Designing a minibinder against MspA

The target is MspA from Mycobacteroides: MGRNMPELPSLRTRPIQLTGRSETISVTDITYFDGTQYQRAEHVSLPWTTEVHVGDLTGNGHTTNRAEVRANWPIEPGSCGSVTTRIHYQGKVLIENTRDKGEVGCATSTFSFHWG

Starting binder: VEELPMNKKKRRLAEKFARFVRSLDPNWRPQRAVALRDGKTLIFVFSRTNPKTGDVEAVLVPVPEKALLLQ

Predicted starting complex, target first:
């Protein structure tokens, strides 16, 4: 058989969750990829979440697809705060990043192999 | 979210993928394996920090658990 993986449920119908959270920063701008184009939400309250339908993150059909989220906020003198962005799939955190310098982001892509 | 424990077979498979992924860019590092809800698929996660932006970038390699039997 030339197939390298069992058929998975349609990944395109299962959402990717993007999040931004902070214990101290209450408002950021958010830039994210919605599966088709980049979107920007200005002055959003944290915690922030959205669901997007990106391409097949499991690599079925030899495509590489992208999930991405970034937060930006002003740095004020005497303020120390960090923001965490995360990308989730099926309730699991795939990747996260925490930074305290006014910008933080995460991105994923998929690389598929053929399994014999 | 908790990772599933990595046994020796999963670690050896992850090391094989790490060598391939590092051949594309030596800065990729293995991070974790995440089991999907179907109980039959693992996603190996490799990551790097983009030095220009500080973003964490990941490459996801989905693997059927049957592939562990080929070790």

None of these binders was made or assayed, so all structures and binding effects are predictions.

1. The first variant changed the binder's Val1 to Leu, Phe20 to Ile, Ile43 to Gln and Asp55 to Glu. It was predicted to impair binding severely, and the starting design stayed. With no reliable placement of the binder, no single swap could be blamed. Originally, Val1 had touched the target's Lys92 and Val93, Phe20 its Phe111 and Phe113, and Ile43 its Tyr89, while Asp55 formed a salt bridge with its Arg70.

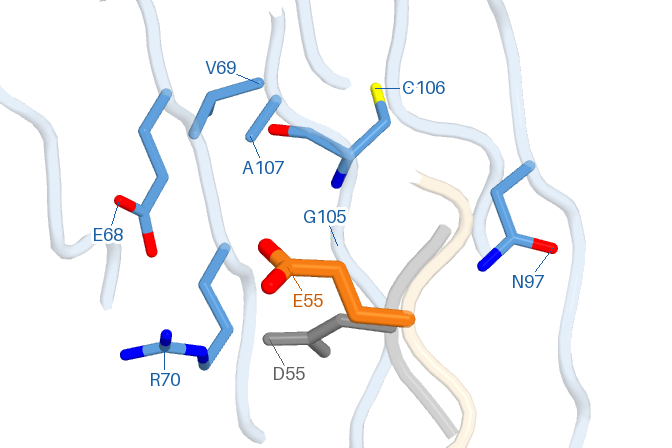
Asp55 to Glu near the target's Glu68, Arg70 and Gly105, with the old side chain gray, the new one orange and target residues blue. Here and below, any dashes link polar atoms that lie close in one sampled model; only those that persist from model to model count as bonds in the text.

2. Next came Val34 to Gln, Arg37 to Leu, Val56 to His and Pro62 to Val. This variant scored far below the starting design, and its binding mode was uncertain. The swaps disturbed a broad area: Val34 had rested against the target's Lys92, Arg37 had hydrogen-bonded to Gln90, and Val56 and Pro62 belonged to the binder's third strand, which paired with the target strand from Gly105 to Phe111.

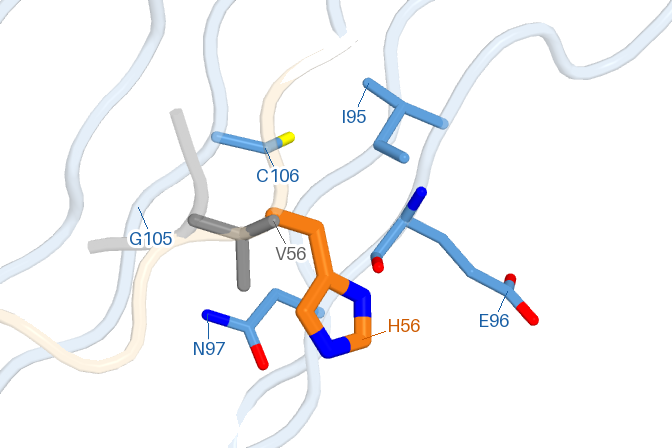
Val56 to His beside the target's Ile95, Asn97 and Gly105.

3. Swapping Thr41 to Leu and Val56 to Ala was predicted to stabilize the complex, giving a new best design. Ala56 kept valine's contacts with the target's Ile95 and Asn97, along with its backbone hydrogen bonds to Gly105 and Ala107. Leu41, on the second strand, grazed the target's Thr58, where threonine had made no lasting contact. Such small differences did not explain the gain.

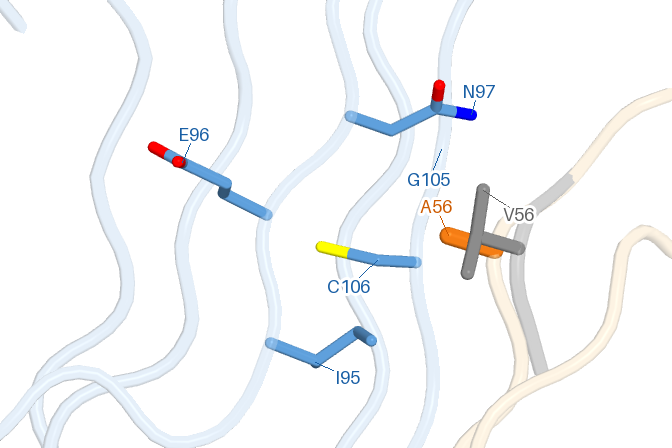
Val56 to Ala next to the target's Ile95, Asn97 and Gly105.

4. Arg32 to Glu, Leu36 to Glu, Glu57 to His and Leu60 to Lys were together predicted to be very harmful, leaving no dependable model of the complex. Arg32 had hydrogen-bonded to the backbone of the target's Leu94, Leu36 had touched Tyr89, Gln90 and Lys92, and Leu60 had lain against Thr108. Putting a charge within the paired strands at position 60 may have been costly, but that swap was not isolated.

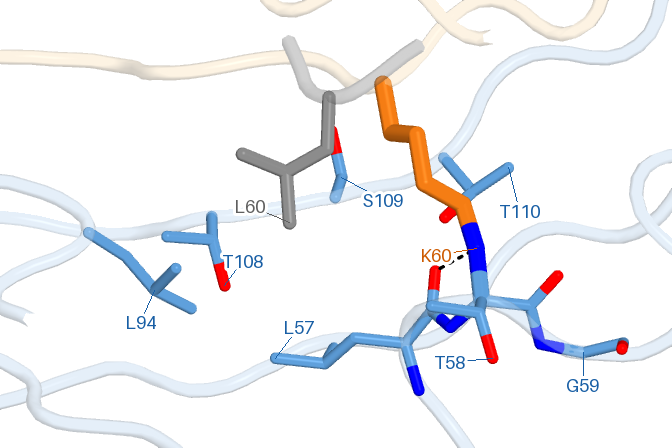
Leu60 to Lys near the target's Leu94, Thr108 and Thr110.

5. A variant with Leu60 to Gln and Pro64 to Phe scored far below the best design so far. Again the binder could not be placed with confidence. Leu60 had offered a nonpolar side chain to the target's Thr108, and Pro64 had sat against its Trp115. Either a polar amide in the first spot or a bulky, less constrained residue in the second could have been responsible.

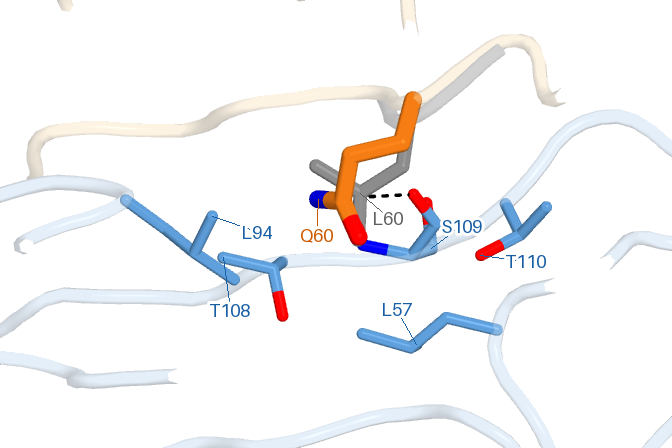
Leu60 to Gln beside the target's Leu94 and Thr108.

6. Changing Phe20 to Arg and Leu60 to Asn was predicted to destabilize the complex greatly. In the first helix, Arg20 lay against the target's Trp115 instead of Phe111. Asn60 kept the strand pairing and added hydrogen bonds to the target's Thr108 and Ser109 backbone. These probably could not repay the loss of nonpolar packing, since polar groups must shed water to enter an interface.

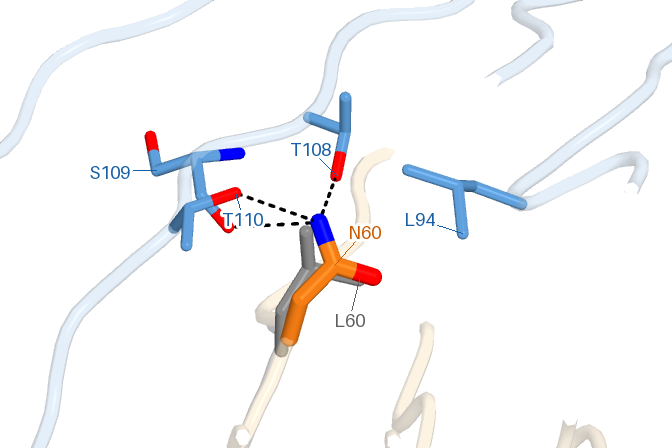
Leu60 to Asn by the target's Thr108 and Ser109.

7. The single swap Leu36 to Asp was predicted to improve binding and was carried forward. This loop residue had touched the target's Tyr89, Gln90 and Lys92, and as aspartate it met only Tyr89. Its neighbors gained, however: the backbones of the binder's Ala35 and Arg37 now hydrogen-bonded to Lys92 and Gln90, respectively. A short, polar side chain plausibly let the loop settle closer.

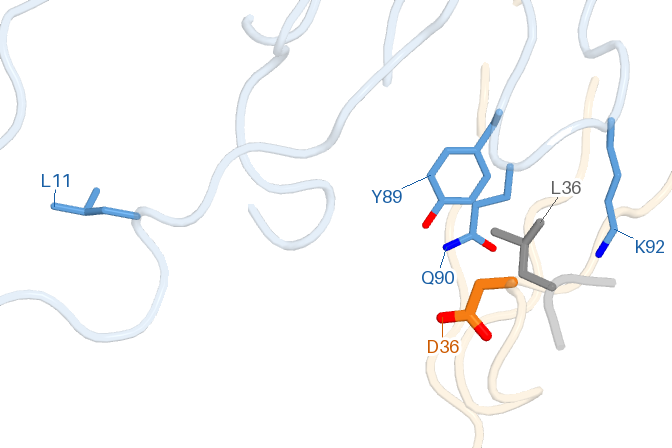
Leu36 to Asp among the target's Tyr89, Gln90 and Lys92.

8. With Ala35 to Ser and Ile43 to Ala, the design scored below the best so far. Ser35 lost the backbone bond to the target's Lys92, and Ala43 touched Thr58 instead of Tyr89. The binder's Val34, Asp36 and Arg37 also lost contacts nearby, suggesting that the whole loop had loosened.

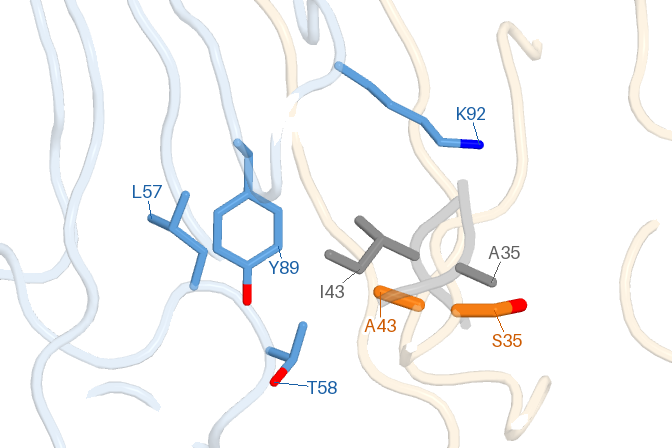
Ile43 to Ala and Ala35 to Ser near the target's Thr58, Tyr89 and Lys92.

9. Phe17 to Leu, Val34 to Thr, Ala35 to Val and Leu41 to Thr were collectively predicted to be neutral, and were not kept. Leu17, in the first helix, still touched the target's Phe113 but no longer Trp115. Positions 34 and 35 let go of the target's Lys92, while the binder's Asp36 gained a hydrogen bond to Tyr89. Gains and losses may have canceled.

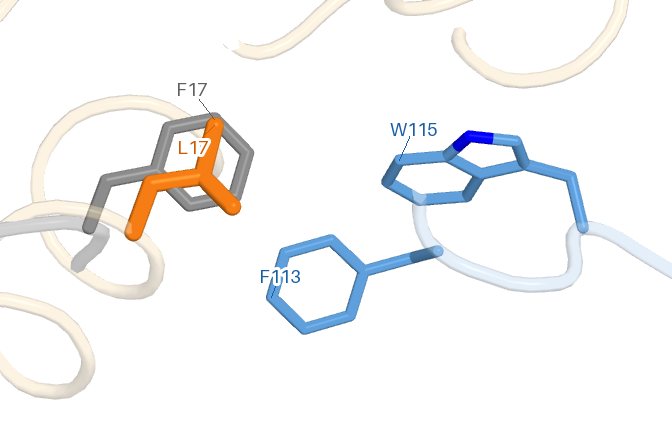
Phe17 to Leu facing the target's Phe113 and Trp115.

10. The pair Val1 to Met and Ile43 to Tyr was predicted to impair binding. Position 1 had no steady contact before or after. Tyr43 kept its hold on the target's Tyr89, reached Thr58 and hydrogen-bonded to Gln90, but the binder shifted, and its first strand lost contacts with Lys92 and Leu94. The larger ring may have won its new contacts by displacing that strand.

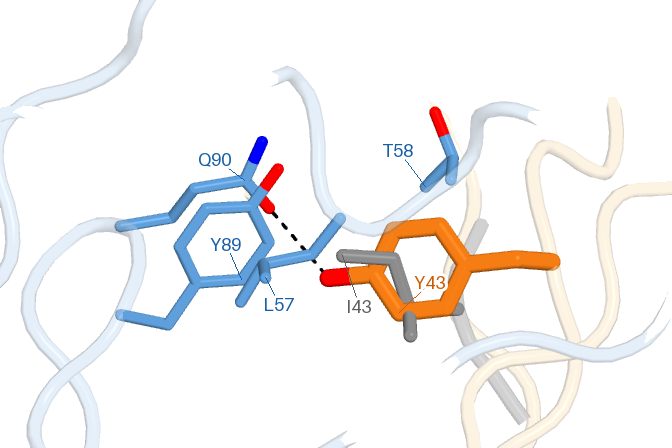
Ile43 to Tyr with the target's Thr58, Tyr89 and Gln90.

11. This variant combined Phe20 to Tyr, Ala56 to Ser, Ala58 to Asn and Val61 to Leu, and scored far below the best design so far. Ser56 and Leu61 kept the old contacts, while Asn58 added hydrogen bonds to the target's Thr108 and Leu94 backbone. Tyr20 lost the target's Phe111, and the binder's Val34 and Ile43 lost Lys92 and Tyr89. Crowding polar groups into a largely nonpolar region was one possible cause.

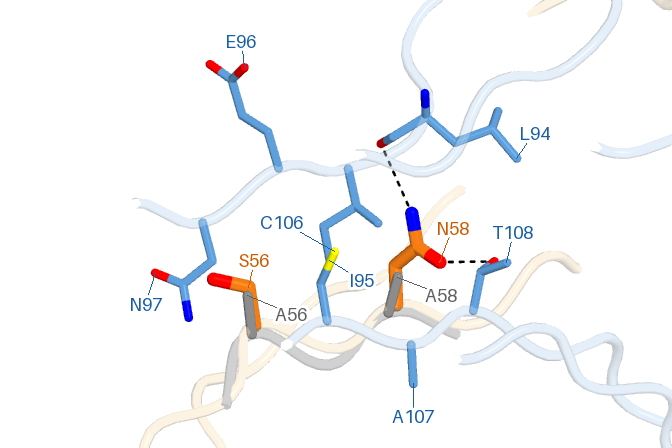
Ala56 to Ser and Ala58 to Asn near the target's Leu94, Ile95, Asn97 and Thr108.

12. Phe17 to Ala, Ala56 to Tyr, Pro62 to Leu and Ala67 to Glu were predicted to be helpful as a set, and all were carried forward. Ala17 gave up the target's Phe113 and only skimmed Trp115, but the binder's Lys16 now lay against Phe113 and hydrogen-bonded to the Trp115 backbone. Leu62 added contact with the target's Thr58 and a backbone hydrogen bond to Trp115, perhaps because leucine has the amide hydrogen that proline lacks. Tyr56 stayed against the target's Ile95 and Asn97 but lost the bond to Gly105. Glu67, in the second helix, touched Trp115 as alanine had.

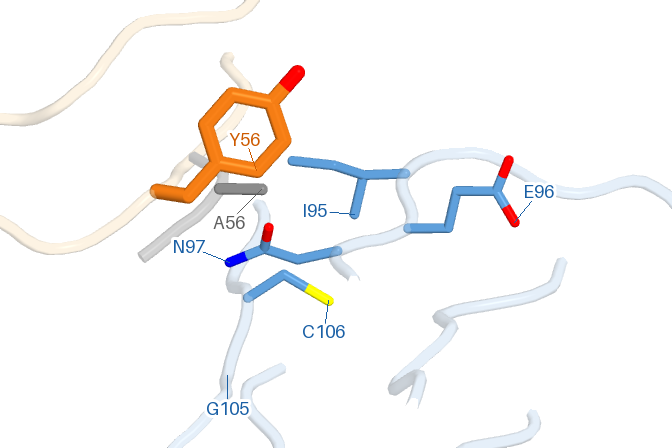
Ala56 to Tyr alongside the target's Ile95, Asn97 and Gly105.

13. Reverting Ala17 to Phe and Glu67 to Ala was predicted to destabilize the complex sharply. Phe17 regained the target's Phe113 and Trp115, and Ala67 still touched Trp115, but the binder's Lys16 lost both target residues. That hinted that the lysine's position mattered more than the restored ring.

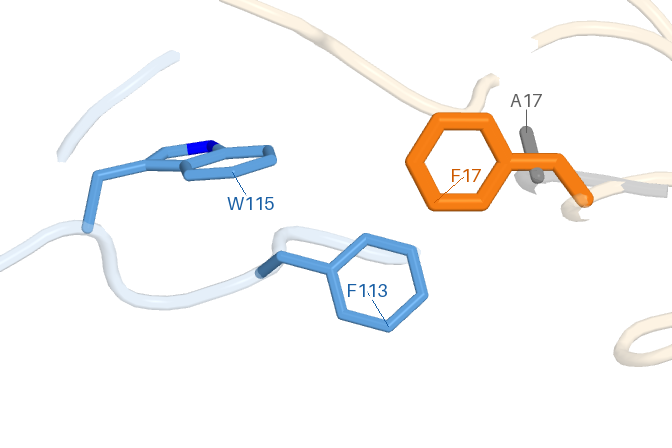
Ala17 to Phe by the target's Phe113 and Trp115.

14. Swapping Leu41 to Phe and Val61 to Pro gave a variant that scored below the best so far. Phe41 sat more firmly against the target's Tyr89, although the binder's Asp36 lost that contact. Pro61 only brushed the target's Phe113 and Trp115, which valine had held properly. Proline generally fits strands poorly and may have distorted this one.

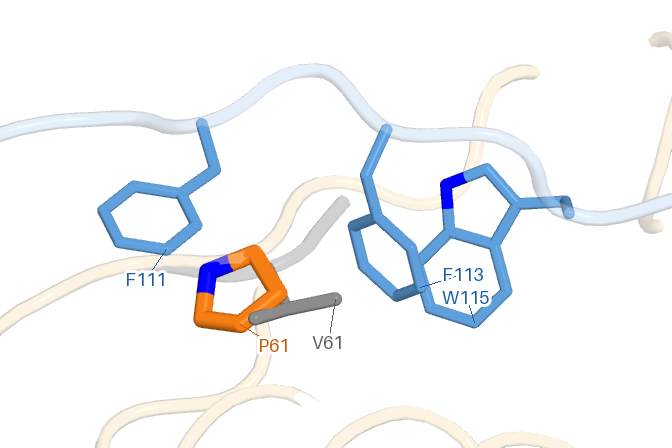
Val61 to Pro near the target's Phe111, Phe113 and Trp115.

15. The combination of Phe20 to Tyr, Asp36 to Glu, Tyr56 to Gln and Ala58 to Gly was predicted to be harmful. Tyr20 kept its aromatic partners, Glu36 gained a salt bridge with the target's Arg14 and a hydrogen bond to Tyr89, and Gln56 restored the backbone bond to Gly105. However, Gly58 no longer reached the target's Ile95, and the binder's Ala35 lost its bond to Lys92. Those losses, with glycine's flexibility, may have outweighed the gains.

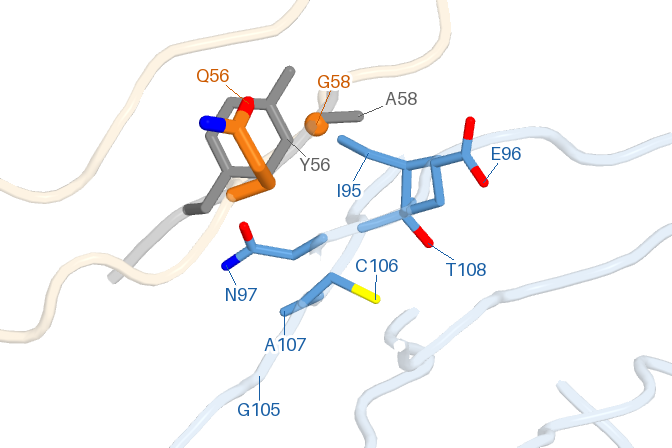
Tyr56 to Gln and Ala58 to Gly beside the target's Ile95, Asn97 and Ala107.

16. On its own, Ala17 to Phe was predicted to impair binding heavily. The ring again met the target's Phe113 and Trp115, and the binder's Lys16 again lost its contact with Phe113 and its bond to the Trp115 backbone. In this design, a small residue at 17 seemed to leave room for the lysine.

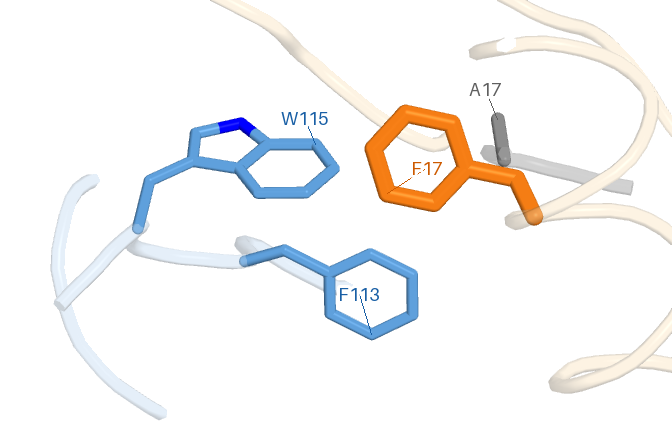
Ala17 to Phe opposite the target's Phe113 and Trp115.

17. Leu24 to Thr, Val45 to Leu, Tyr56 to Phe and Glu57 to Met together scored far below the best design so far. No trustworthy arrangement emerged, so the cause stayed unclear. All had been interface positions, with Leu24 against the target's Phe111, Val45 against Leu94, Tyr56 against Ile95 and Asn97, and Glu57 against Ala107.

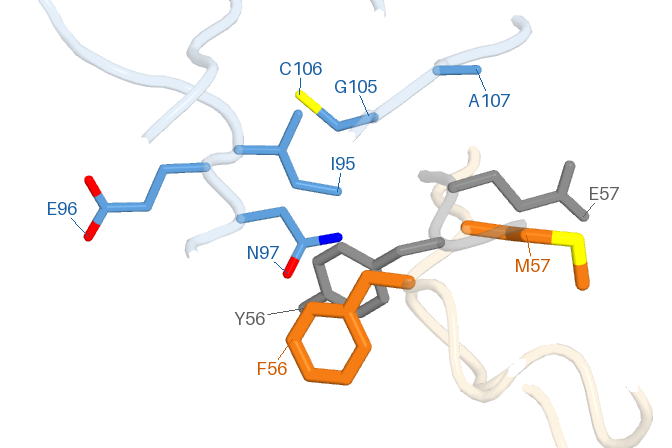
Tyr56 to Phe and Glu57 to Met near the target's Ile95, Asn97 and Ala107.

18. The lone swap Val34 to Leu was predicted to be very harmful. Valine, on the first strand, had fitted against the target's Lys92 and Leu94, whereas leucine only grazed them. The binder's Ala35 lost its bond to Lys92, and even Lys16 lost its contacts with Phe113 and the Trp115 backbone. The longer side chain probably fitted badly enough to unsettle the wider interface.

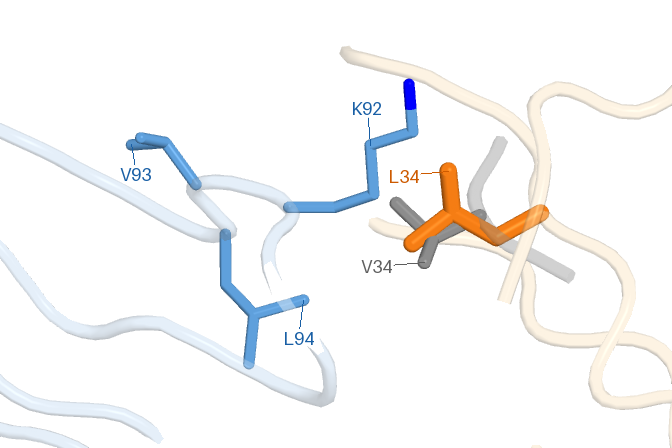
Val34 to Leu next to the target's Lys92 and Leu94.

19. Glu67 to Ala, by itself, was predicted to destabilize the complex substantially. Both residues touched the target's Trp115, but with alanine the binder's Lys16 lost Phe113 and the Trp115 backbone, and Ala35 lost its bond to Lys92. Glutamate may have helped to position the lysine through its opposite charge, although the contacts did not establish this.

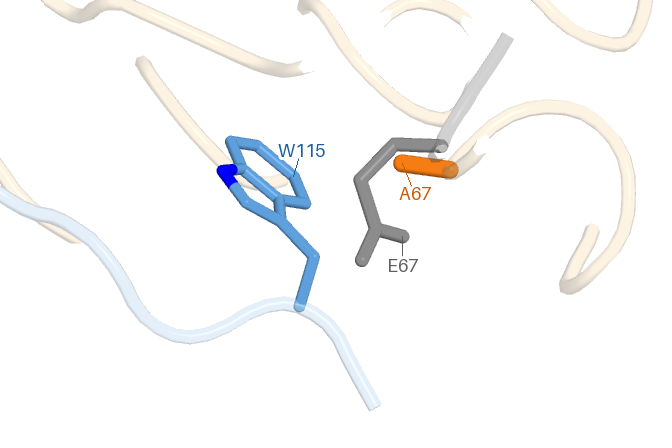
Glu67 to Ala beside the target's Trp115.

The best design overall was variant 12, which scored far above the start and had a confidently modelled interface. It carried Phe17 to Ala, Leu36 to Asp, Thr41 to Leu, Val56 to Tyr, Pro62 to Leu and Ala67 to Glu.

Final binder: VEELPMNKKKRRLAEKAARFVRSLDPNWRPQRAVADRDGKLLIFVFSRTNPKTGDYEAVLVLVPEKELLLQ

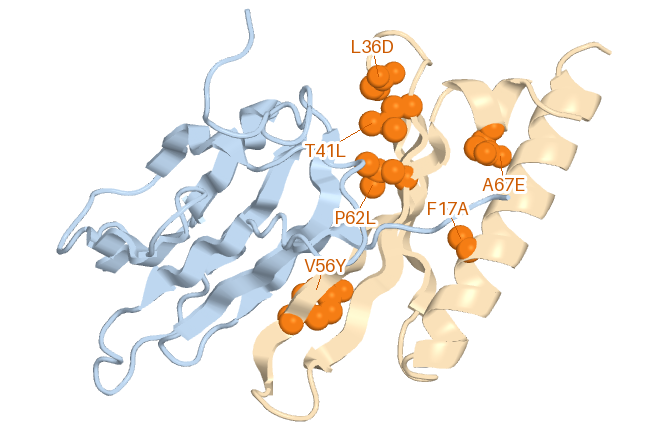
The whole final complex, with the target pale blue, the binder pale orange and side chains that differ from the start as orange spheres.

The predictions favored a binder whose third strand paired with the target's Ala107, Ser109 and Phe111 through the backbone, with Asp55 reaching the target's Arg70. The best design had Ala58, Leu60, Val61 and Leu62 along that strand. Polar residues at 58 or 60, glycine at 58 and proline at 61 appeared only in poorer variants, though always alongside other swaps. Position 56 accepted both small and aromatic side chains.

At the target's Phe111, Phe113 and Trp115, the models favored the binder's nonpolar Phe20 and Leu24 together with Lys16, apparently supported by a small residue at 17 and glutamate at 67. Around the target's Tyr89 to Leu94, they favored a compact valine at 34, alanine at 35, a short aspartate at 36 and isoleucine at 43. The clearest swaps to avoid in the final design, each predicted to be very harmful alone, were Ala17 to Phe, Val34 to Leu and Glu67 to Ala.